Interviewer: What kind of surface does this antibody cover? The target is a DUF6881 domain-containing protein from Paenibacillaceae, and the binder is a VH/VL pair.
Target sequence: MEYLRCKWIHDLVNEPTIIILEIDENRFETRKIEIFRDGKFGIAAPNLEYMNTRLGEVPLPEMEEIARDEQFKVQIISSQEFNEIWRDKIQLFIRFLKD
Starting antibody, VH and VL: VH: QVQLVQSGAEVKKPGASVKVSCKASGYIFTSYYINWVRQAPGQGLEWMGWISPNSGGTNYAQKVQGRVTMTADTSTSTAYMDLRSLRSDDTAVYYCARSLTPGFTRRGNGLDVWGQGTTVTVSS VL: DIVMTQTPLSLSVTPGQPASISCKSSQSLVDSYGDTYLYWYLQKPGQPPQLLIYEGSNRFSGVPDRFSGSGSGTDFTLKISRVEAEDVGIYYCMQDLQYPYTFGQGTKVEIK

A model of the two together, with the target as the first chain:
Amino acid sequence: MEYLRCKWIHDLVNEPTIIILEIDENRFETRKIEIFRDGKFGIAAPNLEYMNTRLGEVPLPEMEEIARDEQFKVQIISSQEFNEIWRDKIQLFIRFLKD
Amino acid sequence: QVQLVQSGAEVKKPGASVKVSCKASGYIFTSYYINWVRQAPGQGLEWMGWISPNSGGTNYAQKVQGRVTMTADTSTSTAYMDLRSLRSDDTAVYYCARSLTPGFTRRGNGLDVWGQGTTVTVSS
Amino acid sequence: DIVMTQTPLSLSVTPGQPASISCKSSQSLVDSYGDTYLYWYLQKPGQPPQLLIYEGSNRFSGVPDRFSGSGSGTDFTLKISRVEAEDVGIYYCMQDLQYPYTFGQGTKVEIK
């Protein structure tokens, strides 16, 4: 597993500005966190989609390829960093599901 | 300036094949999917599929599955749509269009930049 | 496949007057979190389509504020508050909730 944090610089409404990814050895996304301008978030995993966040259907490009595009700032993060963020978002998502 | 420029008009007989090109400029070609959409004369729009230029991965509409091949050449920033076993009802303008968001975000699949279209006429 | 049905199929509008176009889907395009899988396009005469509204109600960059998208569930509306001569063409709704992506049959807008 590899873990990435990507800052996405753009002017679109209702699209994420931070994308946090867990990818497998074949570079397919297995968990995903998207953070929006107003602090809302989306999450995705197998059989889980929240706030229109979805796992990619093709392998993620290499970091060097992503970084060629000026709209992205990408860095490798640890599994611990990813899982701390994931745990926080899952707890908030579970509270959202409760009426 | 983001731009998609397509190959010229084609006239084909039933049973032949056609290959339409779509050359991208003004952005990182491998970051976005290329969709193909066609429009028969006097008709609406029909989505045919997309390709990821980075991986070569595709998703085809079932109506054209088995007859279409979408490819990309990253060295020339050009996408291709090859449609085989042409029928008269394949007569249409064929468009390439870029996905609204980069492929790895997969958030939205709106089509923000379109090529000028390629007219394909299939007549006996 | 998700069927997208537009009404009316044709409009004749006096310049400066409002116009309204309906798009109905065969199943909900809005999930329980309020996410909307609907887009609007304009195809001007002799041109490819251009994106107007993404994700239900968001105007794409450069689109005039006289265009607005609204709706929920299966019922969506594109409004033009004051139609101008440059607004003539065919308007299409599209869904990206599931494959294949599908368009409405189009609404032709003309000036009287």

Designer: It is a mixed surface of strands, loops and one helix. Greasy residues such as the target's W8, L12, V58, L60 and F72 sit among acidic ones such as E15, E57 and E65. The heavy chain covers most of the greasy part, and the light chain leans on the loops around L12 to N14 and M51 to R54. I number each chain sequentially, with H: for heavy and L: for light. Everything said here about structure and binding is inferred by computation; none of it has been observed in an experiment.

Interviewer: Begin in CDR-H1. What does H:Y32V do?

Designer: It ranks far worse, so the starting antibody remains the current lead. H:Y32 hydrogen-bonds to the target's Q71 in the model, while the valine has no reliably predicted position. Valine is much smaller and cannot make that bond. The lost bulk may matter, though that is an inference.

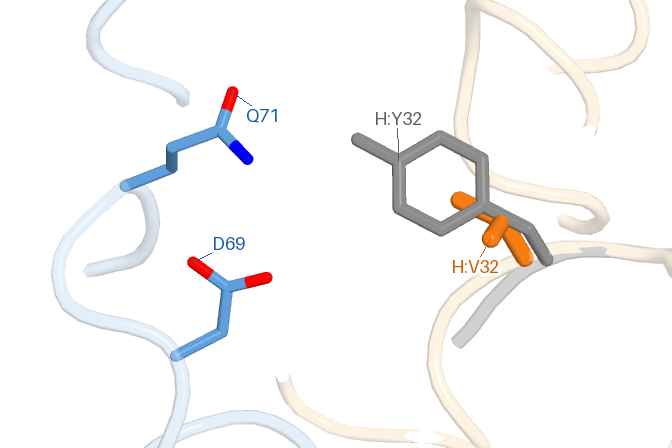
H:Y32V beside the target's D69 and Q71, with the old side chain in gray, the new one in orange and the target's residues in blue. Here and below, any dashes link polar atoms that lie close in one sampled model; the discussion ignores those that don't recur across predictions.

Interviewer: The next design pairs H:T30H in CDR-H1 with L:Y33W in CDR-L1. How does it fare?

Designer: The pair is a poorer predicted binder, and the lead stays put. Before the change, H:T30 hydrogen-bonds to the target's E65, and L:Y33 lies against Y50, M51 and F96. Neither replacement is placed with confidence. Both are larger than what they replace, so crowding is possible, but nothing separates the two mutations.

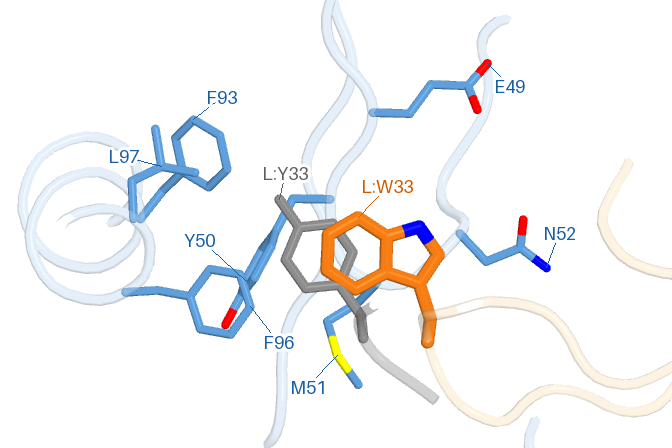
L:Y33W near the target's Y50, M51, N52 and F96.

Interviewer: What about the light chain's L:Y54N/L:N58D, one mutation in the framework and one in CDR-L2?

Designer: This design is predicted to destabilize the complex badly, and it is set aside. L:Y54 rests on the target's L12 and its side chain hydrogen-bonds to the backbone of V13; L:N58 also touches V13. The model is unsure where either new side chain goes. Asparagine lacks tyrosine's aromatic ring, a plausible loss beside a leucine, but the share of each mutation is unknown.

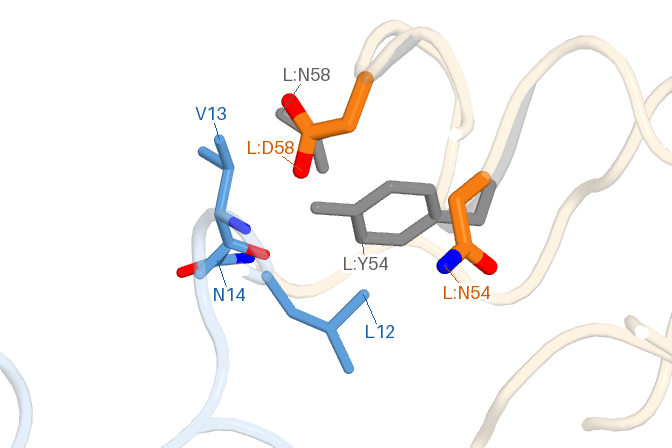
L:Y54N/L:N58D, laid onto the earlier design's pose, near the target's L12, V13 and N14.

Interviewer: L:Y37F removes just a hydroxyl in CDR-L1. What follows?

Designer: It ranks better and becomes the current lead. That is a surprise from the contacts: L:Y37 hydrogen-bonds to the target's N52 and R54, whereas L:F37 only grazes N52. H:R107 also ends up near R54, two positive charges close together. The contacts don't explain the gain.

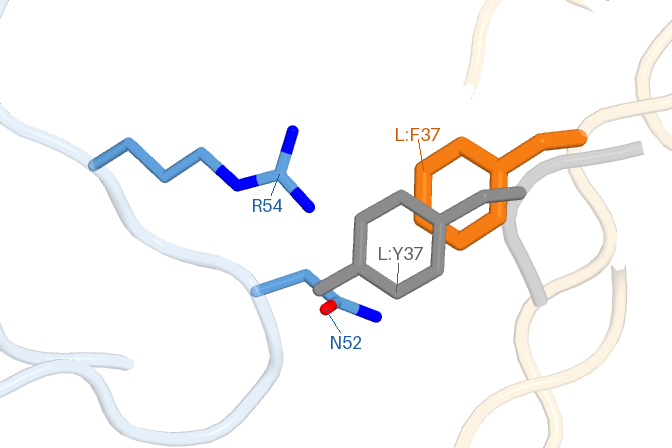
L:Y37F near the target's N52 and R54.

Interviewer: With phenylalanine kept there, consider H:Y32N/H:L100I, in CDR-H1 and CDR-H3.

Designer: That one falls far below the current lead, which is unchanged. The tyrosine's bond to the target's Q71 and the packing of H:L100 on L12 both disappear from the confident contacts. Asparagine is polar but much smaller than tyrosine, while isoleucine is as greasy as leucine with a different shape. The blame can't be divided between them.

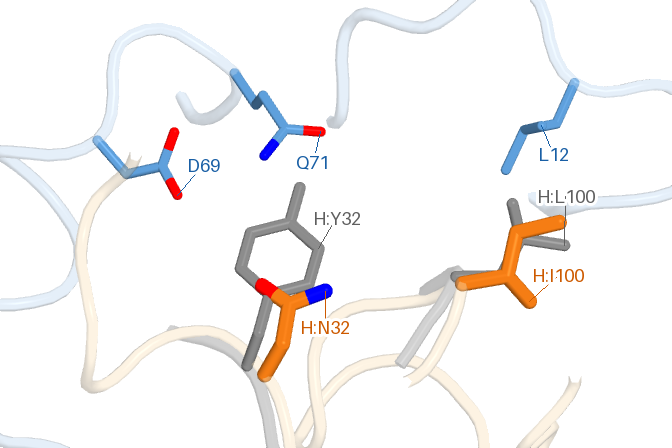
H:Y32N/H:L100I near the target's L12, D69 and Q71.

Interviewer: And H:Y32D on its own?

Designer: Again the predicted binding is far poorer, and the mutation is dropped. The bond from H:Y32 to the target's Q71 goes, and the aspartate has no trustworthy placement. It is small and negatively charged, so it cannot fill tyrosine's space; that may be part of the cost.

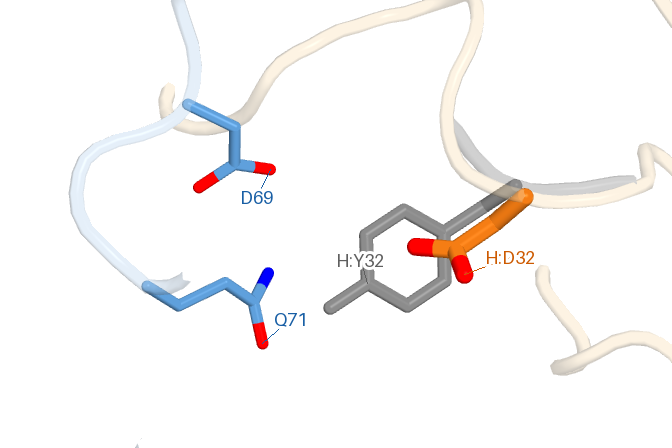
H:Y32D, laid onto the earlier design's pose, near the target's D69 and Q71.

Interviewer: Now H:L100F/L:Y54T, two residues that both meet the target's L12.

Designer: The design ranks far worse and is not carried forward. In the current lead, H:L100 and L:Y54 both pack on L12, and L:Y54 also bonds to V13's backbone. Neither new side chain settles into a dependable position. One residue grows and the other shrinks, which may upset a shared contact, but the pair leaves the cause open.

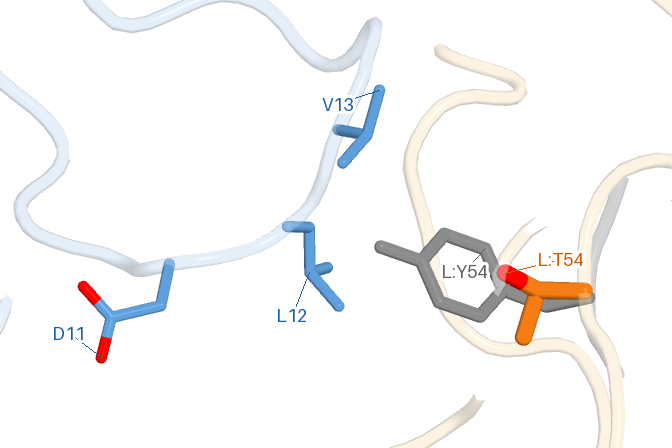
L:Y54T, laid onto the earlier design's pose, near the target's D11, L12 and V13.

Interviewer: H:R107K keeps the positive charge in CDR-H3. Is that enough?

Designer: Not in the predictions: it ranks lower, and the lead keeps its arginine. H:R107 forms a salt bridge with the target's E57 and packs on E57 and R54. The lysine makes only slight contact with N52 and R54. L:Y33 gains a hydrogen bond to the backbone of E49, with no net benefit. Losing the salt bridge is a likely reason.

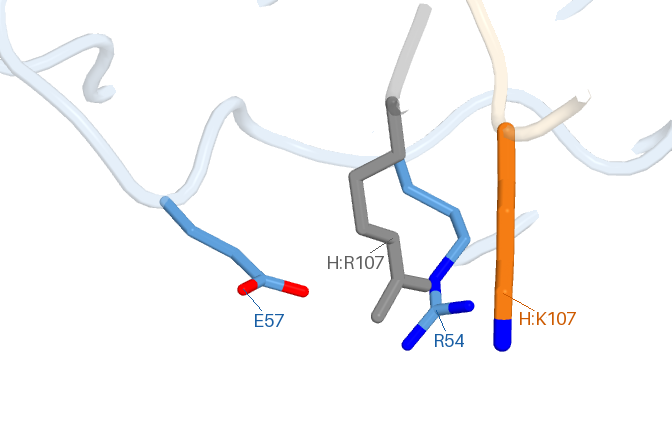
H:R107K near the target's R54 and E57.

Interviewer: H:S31 in CDR-H1 is small. What does H:S31Y do?

Designer: It is predicted to destabilize the complex strongly, so serine stays. Yet the tyrosine gains plenty. Where H:S31 merely brushes the target's F72, H:Y31 packs on P61, E65, I66 and F72 and hydrogen-bonds to the backbone of E65 and I66. Meanwhile H:T30 loses its packing on E65, and H:F104 its packing on I66. The large ring may displace these neighbors, an inference that fits the losses.

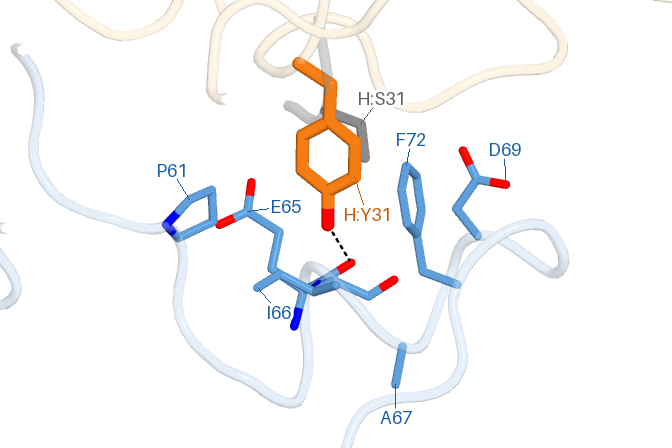
H:S31Y near the target's P61, E65, I66 and F72.

Interviewer: In CDR-H2, H:S52T adds a single methyl group. Does it matter?

Designer: The variant is a poorer predicted binder and is left behind. Both H:S52 and H:T52 pack on the target's V58, and L:Y33 even picks up contacts with E49 and N52. Nothing in those contacts accounts for the drop.

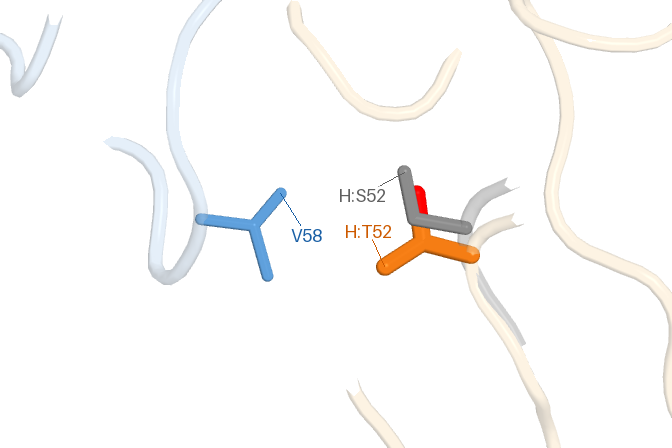
H:S52T beside the target's V58.

Interviewer: Back to position 31, with H:S31V this time.

Designer: This design ranks higher and takes over as the current lead. H:V31 packs on the target's F72, which H:S31 hardly reached, and H:R107 no longer sits close to R54's like charge. A small greasy side chain plausibly suits an aromatic neighbor better than a polar one.

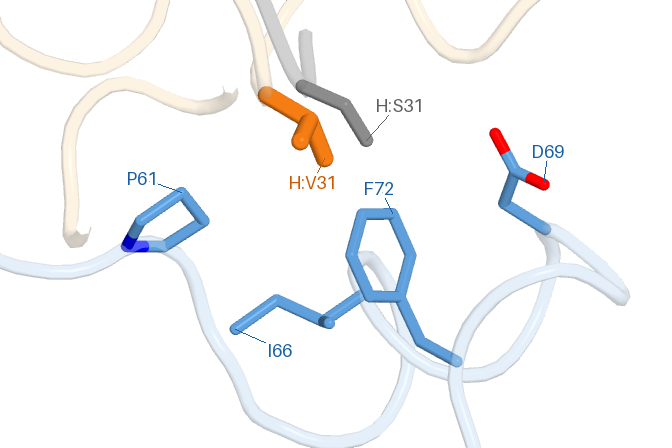
H:S31V near the target's P61, I66, D69 and F72.

Interviewer: Building on that valine, take H:I28T/H:G103I, in CDR-H1 and CDR-H3.

Designer: The pair is a far better predicted binder, and both mutations carry forward. H:I28 packs on the target's R68 and D69, and H:T28 touches them only lightly, along with E65. H:G103 has no steady contact, while H:I103 packs on V58 and P61. New greasy contact is a reasonable explanation, but the two mutations were never separated.

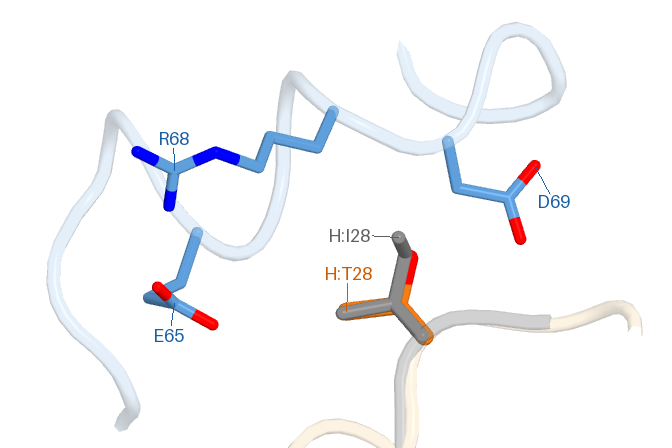
H:I28T near the target's E65, R68 and D69.

Interviewer: What happens with H:V31S/H:T105F, which restores the serine and enlarges a CDR-H3 residue?

Designer: It ranks far worse, and the lead holds. H:V31 packs on the target's I66 and F72; H:S31 just skims D69 and F72. H:T105 packs on W8, P16 and I19, and its backbone hydrogen-bonds to K32. H:F105 keeps W8 and P16 but loses I19 and the K32 bond. H:T28 and H:T30 gain packing on D69 and E65, which doesn't compensate. Phenylalanine may be too bulky here, though the serine could share the blame.

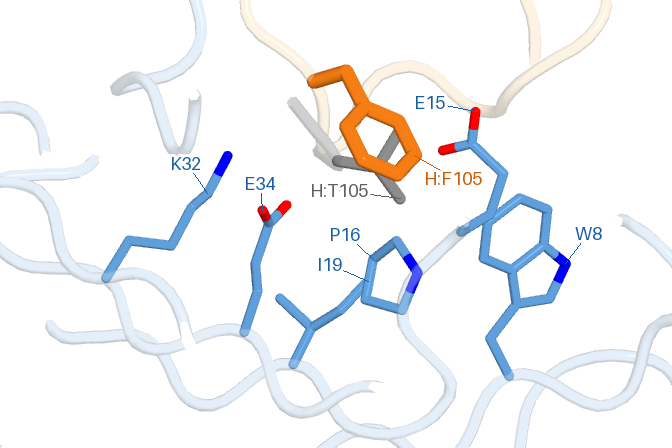
H:T105F near the target's W8, P16, I19 and K32.

Interviewer: Next, H:S55A/L:Y99R, in CDR-H2 and CDR-L3.

Designer: The prediction hardly moves: this design ranks about level with the current lead, which is retained. H:A55 packs on the target's P59 just as H:S55 does. L:Y99 hydrogen-bonds to and packs on E57, and L:R99 replaces that with a salt bridge. One favorable contact with an acidic residue seems to stand in for another.

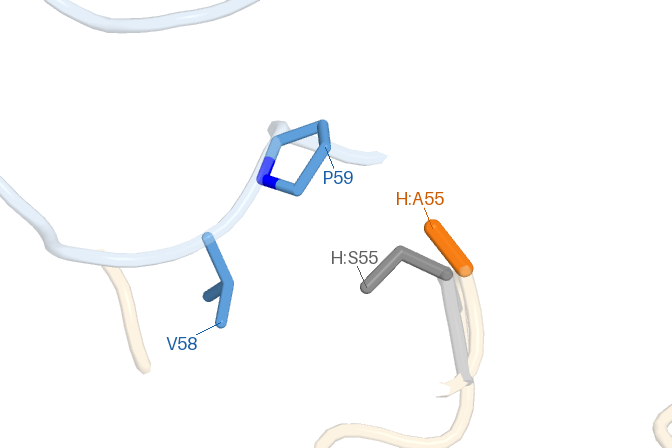
H:S55A near the target's V58 and P59.

Interviewer: H:Y32L returns to a position already tested. Does leucine behave differently?

Designer: It does. The design ranks roughly equal to the current lead, so tyrosine remains. H:L32 has no steady contact and gives up the bond to the target's Q71, while H:T28 gains a hydrogen bond to D69. That bond to Q71 therefore can't be the whole story at this position. Leucine is bulkier than valine, asparagine or aspartate, so size may count for more, though the surrounding sequence also differs from the earlier tests.

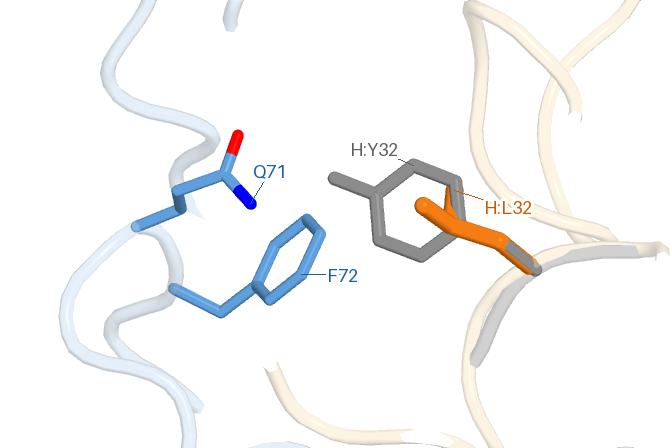
H:Y32L near the target's Q71 and F72.

Interviewer: Which design comes out on top?

Designer: The best is the one carrying L:Y37F, H:S31V, H:I28T and H:G103I, predicted to bind far better than the start. Whether it truly binds is unknown.
Final antibody, VH and VL: VH: QVQLVQSGAEVKKPGASVKVSCKASGYTFTVYYINWVRQAPGQGLEWMGWISPNSGGTNYAQKVQGRVTMTADTSTSTAYMDLRSLRSDDTAVYYCARSLTPIFTRRGNGLDVWGQGTTVTVSS VL: DIVMTQTPLSLSVTPGQPASISCKSSQSLVDSYGDTFLYWYLQKPGQPPQLLIYEGSNRFSGVPDRFSGSGSGTDFTLKISRVEAEDVGIYYCMQDLQYPYTFGQGTKVEIK

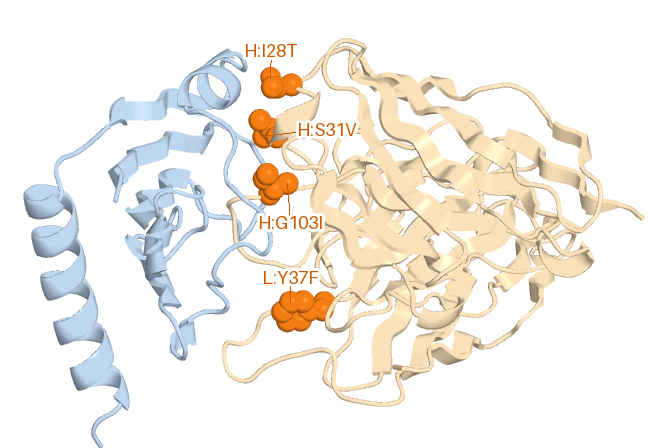
The whole final complex, target in pale blue and binder in pale orange, with the side chains that differ from the start as orange spheres.

Interviewer: What, then, does this target want from a binder?

Designer: The predictions favor greasy side chains of the right size over its greasy patch. H:F104 packs on C6, L60, I66 and F72, and H:P102 on W8 and F72. At H:31 a small greasy residue is favored: valine beats serine, and tyrosine does badly despite more contacts. H:I103 over V58 and P61 looks useful, but it arrived together with H:T28. At H:32 the predictions favor tyrosine or leucine and disfavor small or charged replacements.

Around L12, they favor keeping H:L100 and L:Y54, with some doubt because both were changed only in pairs. H:T105 carries the same caution about bulk. H:S52 is best left alone, for no visible reason. Near E57, L:99 can apparently be tyrosine or arginine. Arginine is favored over lysine at H:107, although it has no listed contact in the final model, so its role is unclear. At L:37, phenylalanine is favored over tyrosine despite fewer polar contacts. The broader caution is to avoid judging a mutation by its number of contacts: more of them did not reliably mean a better prediction.